Designing a helical minibinder against YciE

A protein surface that mixes exposed hydrocarbon with charged groups sets a binder two tasks: to cover the nonpolar side chains, and to offer partners to any polar groups it cuts off from water. The site considered here, on the ferritin-like metal-binding protein YciE, is such a surface, formed by helices and a short loop. All structures and binding outcomes below are computed rather than measured.

The target sequence is: MKIFSANIEDFRTLYTTHLEKALDMERKIVKALPKMVEHASDIDLSVALQNHLEETKIHVSKVQGLLERNTGEVKTSTCKVIDALATSAADTITDVTDPSVLDIALIAGAQEVEHHEIAVYGTLKAWARLLGLSNDVSILESIEADEIKADRLLTALSTRVNREADVAVPAYR

The starting binder, 78 residues long, is: SARDEAVIQDTLRLLREARKKYADSRPELEAFGRDLRAEVDAIGGLAPETRAKLDMIFDLYQLKVDRQIARVEAARRQ

The binder presents helices 1 and 3 to the target. Its Leu12, Met56, Ile57, Leu60 and Tyr61 gather around target Ile43 and Val47, while its arginines and lysines reach toward the surrounding residues. Each design edits the working design, meaning the best binder so far.

The first design makes the edit Arg19Lys in helix 1, where the arginine hydrogen-bonds to the backbone of target Ser41. Introducing Arg19Lys into the binder increases its predicted affinity. The lysine keeps that hydrogen bond, and binder Leu12 loses contact with target Asp44, so the contacts do not explain the gain. Lys19 enters the working design.

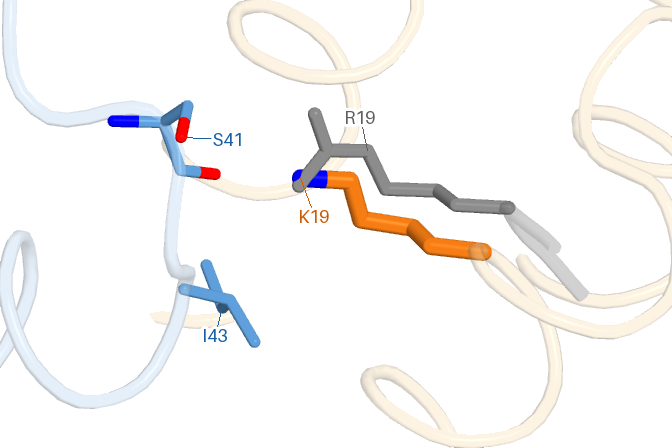
Arg19Lys near target Ser41 and Ile43, with the old side chain in gray, the new one in orange and target residues in blue. The close-ups each come from a single predicted structure, whose polar contacts are dashed; the description keeps to bonds found in a majority of the models.

Arg16Ile, also in helix 1, replaces an arginine that forms a salt bridge with target Asp44 and lies against target Arg160 despite their like charges. Taken on its own, the edit appears in the model to disfavor binding strongly. The isoleucine rests on target Ile43, as binder Tyr61 now does, while binder Leu60 leaves target Gln50. The added nonpolar contact probably cannot replace the arginine's interactions. Arg16 stays.

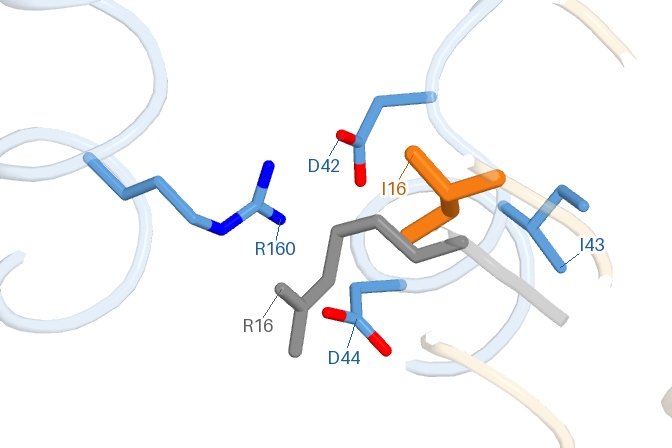
Arg16Ile with target Asp42, Ile43, Asp44 and Arg160.

Leu12Gly + Lys53Arg changes a helix 1 leucine that now sits against target Val47 and a helix 3 lysine that grazes target Asn51. The binder bearing both is predicted to fall far short of the working design, and is set aside. It has no reliable modelled position on the target. Glycine removes a nonpolar side chain and tends to loosen helices, a plausible cause, but the two edits cannot be judged separately.

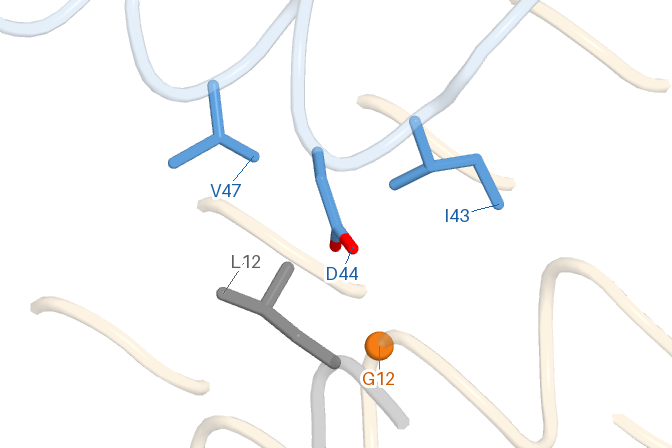
Leu12Gly with target Ile43, Asp44 and Val47.

Lys19Leu replaces the lysine that hydrogen-bonds to the backbone of target Ser41. Our model suggests that the edit enhances recognition of the target. The leucine settles against target Ile43, binder Tyr61 gains contact with the same residue, and binder Arg67 meets target Glu38. Covering Ile43 is probably worth more than a surface hydrogen bond for which water competes. Leu19 is carried forward.

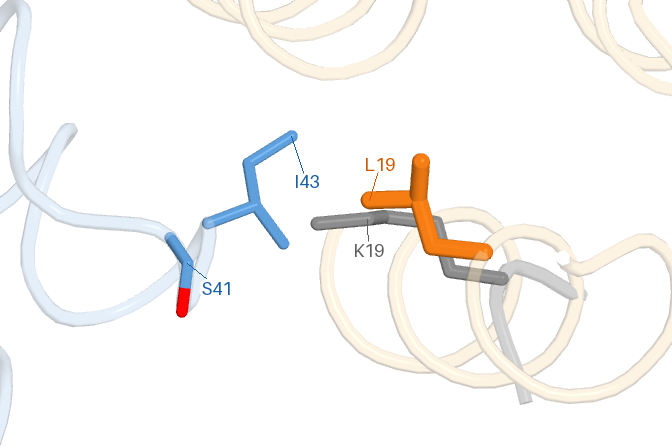
Lys19Leu with target Ser41 and Ile43.

Arg16Lys exchanges one positive side chain for another at the position that touches target Asp44 and Arg160. If this edit were made, binding would probably be severely compromised. The lysine keeps the salt bridge and touches Ile43, but it remains near the charge of Arg160 without lying against that side chain. Binder Leu12 and Ile57 lose target Val47, and binder Leu19 loses Ile43. Charge alone thus seems insufficient: arginine's flat guanidinium group can stack on another arginine, which lysine's amine cannot. Arg16 is retained.

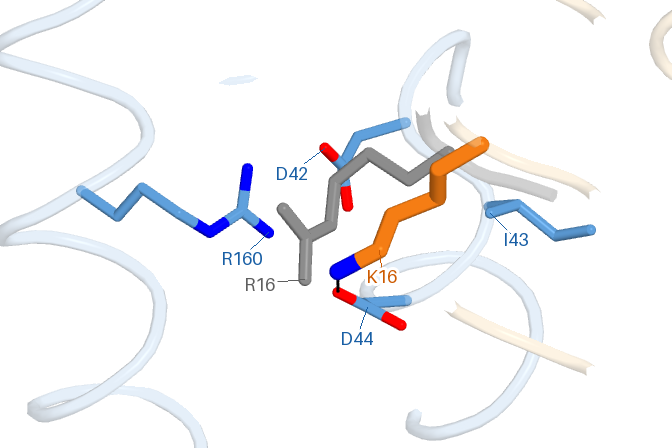
Arg16Lys with target Asp42, Ile43, Asp44 and Arg160.

Glu49Ala removes a helix 3 carboxylate that has no lasting contact with the target. Evaluated for its effect on binding, the edit is predicted to be neutral. The alanine makes no lasting contact either, which likely explains why the exchange matters so little. The working design keeps Glu49.

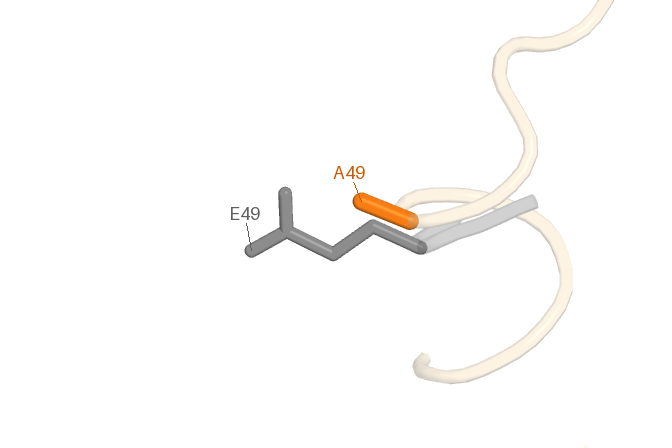
Glu49Ala, with no target residue near enough to be drawn.

Leu12Lys + Ile57Trp alters residues that meet target Val47 from helices 1 and 3. Introducing the pair sharply decreases predicted affinity, and the model cannot place the binder with any certainty. A charge beside the valine may be costly, or the large tryptophan ring may not fit, or both. Neither edit is kept.

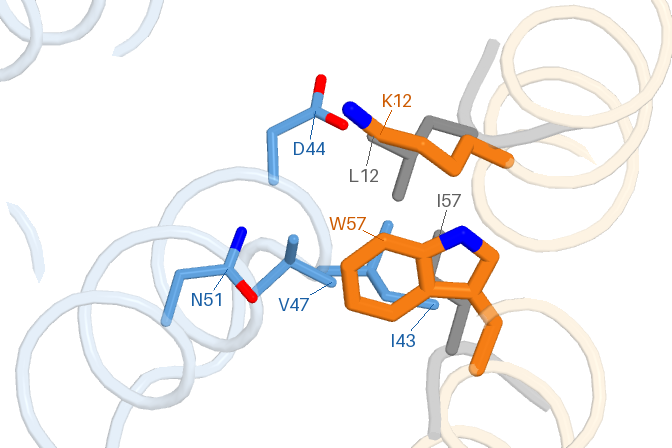
Leu12Lys + Ile57Trp with target Ile43, Asp44, Val47 and Asn51.

Arg71Gln lies toward the end of helix 3, where the arginine leans on target Pro99. Taken on its own, it appears to disfavor modelled binding. The glutamine only brushes Pro99, and binder Arg67 loses target Glu38, although binder Leu60 gains target Ser46. The shorter side chain probably lacks the reach to support this edge of the interface. Arg71 remains.

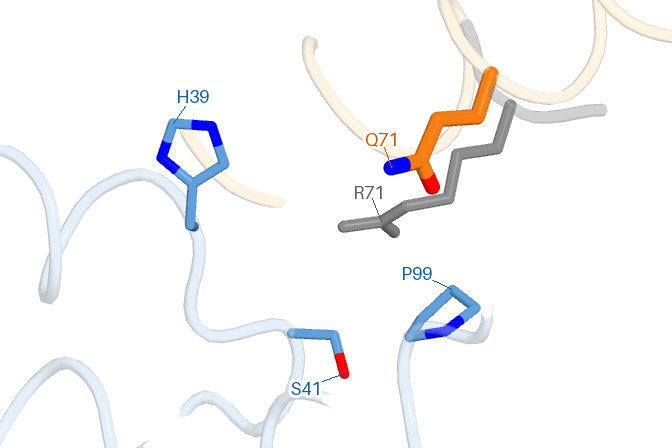
Arg71Gln with target His39, Ser41 and Pro99.

Leu60Glu changes a helix 3 leucine that covers target Val47 and Gln50. The binder bearing it is predicted to underperform the working design by a wide margin. The glutamate still touches Val47 and hydrogen-bonds to target Ser46. Binder Lys64 gains contact with target Ala40, but loses its packing against Ser46 and its hydrogen bond to the backbone of target Glu38. Stripping water from a carboxylate and disturbing that lysine likely cost more than the new bond returns. Leu60 stays.

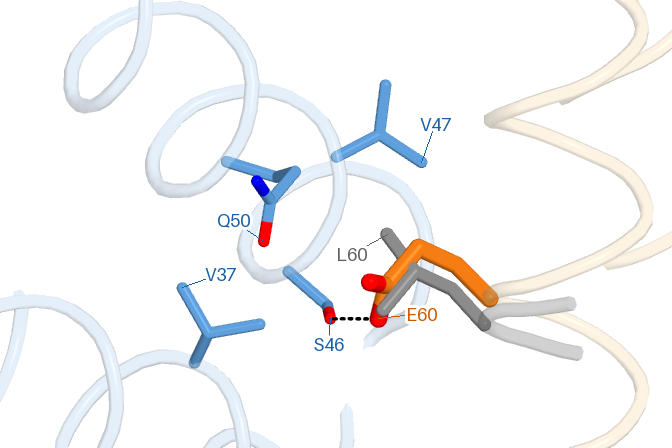
Leu60Glu with target Val37, Ser46, Val47 and Gln50.

Met56Arg, a turn earlier on helix 3, replaces a methionine lying across target Val47 and Gln50. Our model suggests that it hinders recognition of the target. The arginine keeps the Gln50 contact and forms a salt bridge with target Glu54, but gives up Val47. An exposed ion pair often contributes little because both partners are already well hydrated, so the lost nonpolar contact may dominate. Met56 is retained.

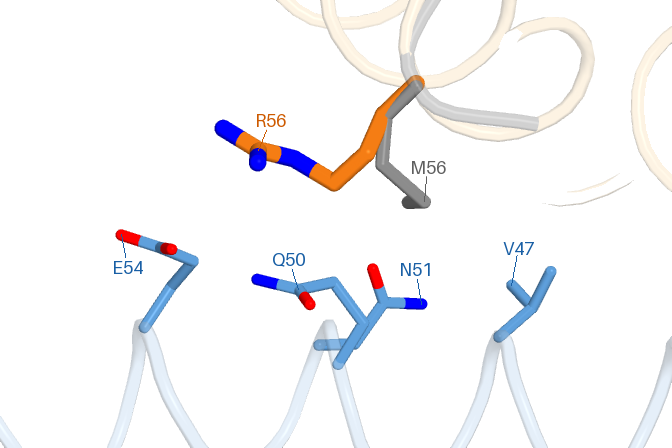
Met56Arg with target Val47, Gln50, Asn51 and Glu54.

Leu12Tyr + Lys20Arg edits helix 1 at the leucine touching target Val47 and at a lysine that pairs with target Glu164, close to target Arg160. If these edits were made, binding would probably be badly compromised. No dependable bound arrangement emerges, and the pair is dropped. Tyrosine may be too bulky here. The designs with glycine and lysine at this position also fare poorly, but each carries a second edit, so the case for Leu12 is circumstantial.

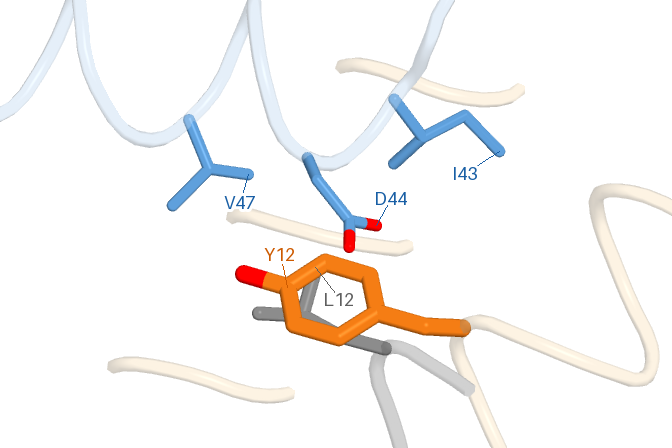
Leu12Tyr with target Ile43, Asp44 and Val47.

Glu30Asp shortens an acidic side chain on helix 2 that does not consistently touch the target. When its effect on binding is evaluated, the computed call is neutral. The aspartate also stays out of the interface and preserves the charge, so the target presumably meets much the same surface. The working design is unchanged.

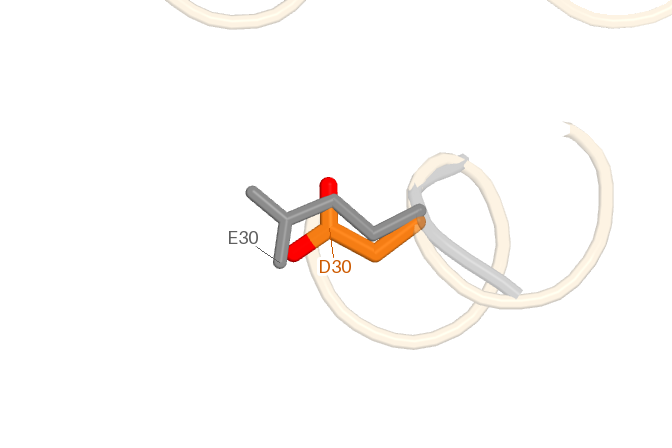
Glu30Asp, with no target residue within drawing distance.

Arg16Ser puts a small polar residue in place of the arginine that engages target Asp44 and Arg160. Introducing it decreases predicted affinity, so Arg16 stays. The serine loses both partners and only skims target Ile43. Yet the penalty is milder than with isoleucine, or with lysine, which keeps the salt bridge. Both of those press on Ile43, so they may disturb neighboring packing in a way that the small serine avoids.

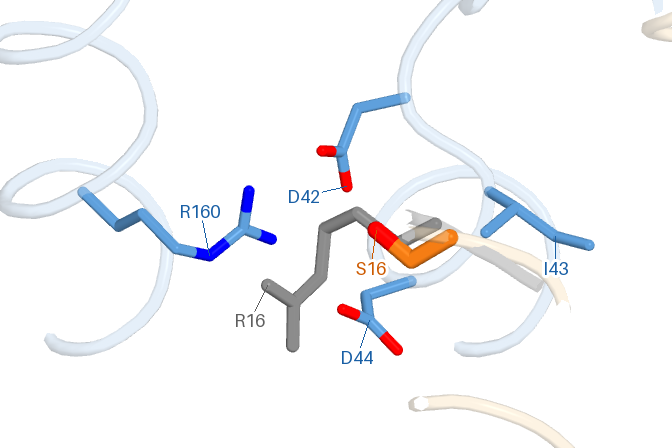
Arg16Ser with target Asp42, Ile43, Asp44 and Arg160.

Leu60Ser + Arg71Tyr changes the helix 3 leucine over target Val47 and Gln50 and the arginine on target Pro99. Taken together, the edits appear to disfavor modelled binding strongly, and the binder's placement becomes uncertain. Serine would leave Val47 less covered, and tyrosine may not reproduce the arginine's flexible reach, but their shares of the loss are unknown. Neither is adopted.

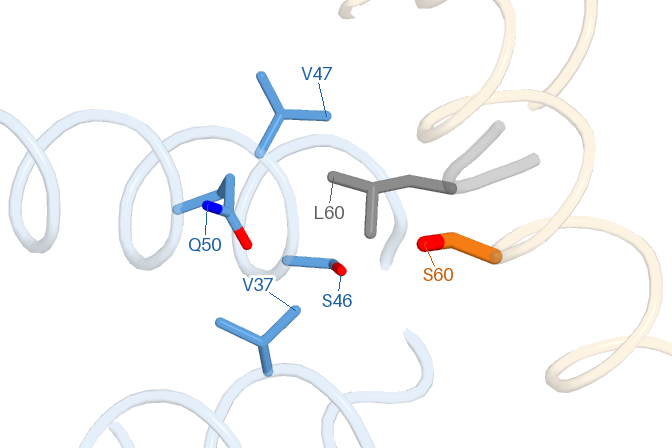
Leu60Ser with target Val37, Ser46, Val47 and Gln50.

Leu14Lys + Lys53Gln alters positions in helices 1 and 3, neither of which holds a steady target contact in the working design. The binder bearing both is predicted to outperform the working design. Lys14 remains out of contact, while Gln53 lightly touches target Val47 and Asn51. Such marginal contacts do not explain the gain. Lysine may suit position 14 better if it faces water, or a neutral side chain may sit more easily beside Val47, but neither edit is tested alone. Both are carried forward.

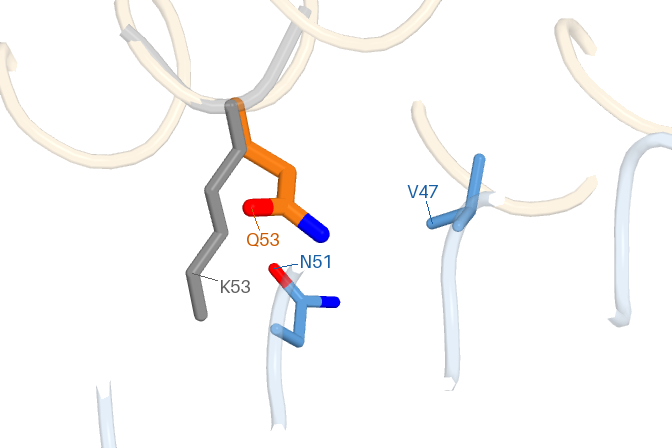
Lys53Gln with target Val47 and Asn51.

Lys64Glu + Arg71Met edits helix 3. The lysine hydrogen-bonds to the backbone of target Val37, Glu38 and Ala40 and to target Ser46, and lies against Ser41 and Ser46, while the arginine rests on target Pro99. Our model suggests that the pair greatly hinders recognition, leaving no trustworthy bound structure. Backbone carbonyls at the end of a helix welcome a positive hydrogen-bond donor, and glutamate would probably repel them, though Arg71Met may also contribute. Both edits are discarded.

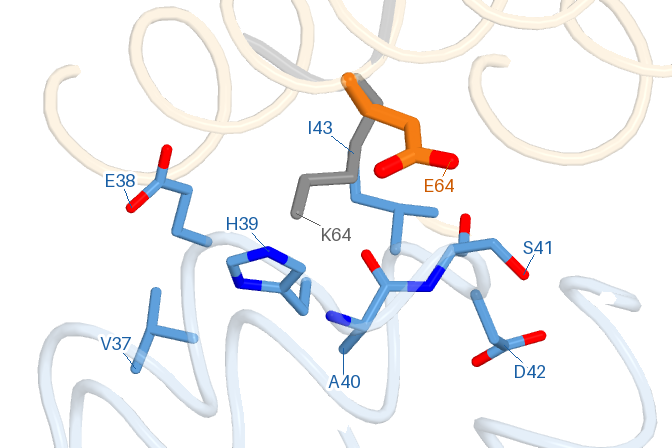
Lys64Glu laid onto the earlier design's pose, with target Val37, Glu38, His39, Ala40, Ser41, Asp42 and Ile43.

The best design overall differs from the start by Leu14Lys + Arg19Leu + Lys53Gln. It is predicted to bind far better than the starting binder, and its interface is modelled with confidence.

Its sequence is: SARDEAVIQDTLRKLREALKKYADSRPELEAFGRDLRAEVDAIGGLAPETRAQLDMIFDLYQLKVDRQIARVEAARRQ

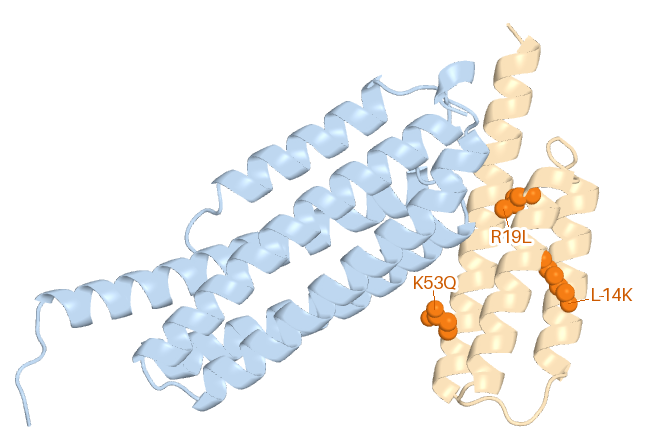
The whole final complex, with the target in pale blue, the binder in pale orange and the side chains that differ from the start as orange spheres.

The predictions favor a binder that surrounds target Ile43 and Val47 with nonpolar side chains. In the best design, binder Leu12, Leu15, Leu19 and Tyr61 cover Ile43, while Met56, Ile57 and Leu60 cover Val47. Leucine is preferred to a basic residue at position 19. Around this patch, the favored binder uses long, positive side chains: Arg16 against target Asp44 and Arg160, Lys64 at the backbone of target Val37, Glu38 and Ala40, and Arg71 on target Pro99. Binder Lys20 and Arg67 add salt bridges to target Glu164 and Glu38, respectively, although their individual worth, like that of Lys64, is untested.

The predictions argue against placing a charge beside target Val47, as glutamate at binder position 60 or arginine at 56 does, even when it brings a new polar bond. They also disfavor replacing Arg16, even with lysine, or shortening Arg71 to glutamine. Paired edits suggest similar caution about changing Leu12 or reversing the charge of Lys64. Away from the interface, binder positions 30 and 49 accept the edits tried with little change in predicted binding.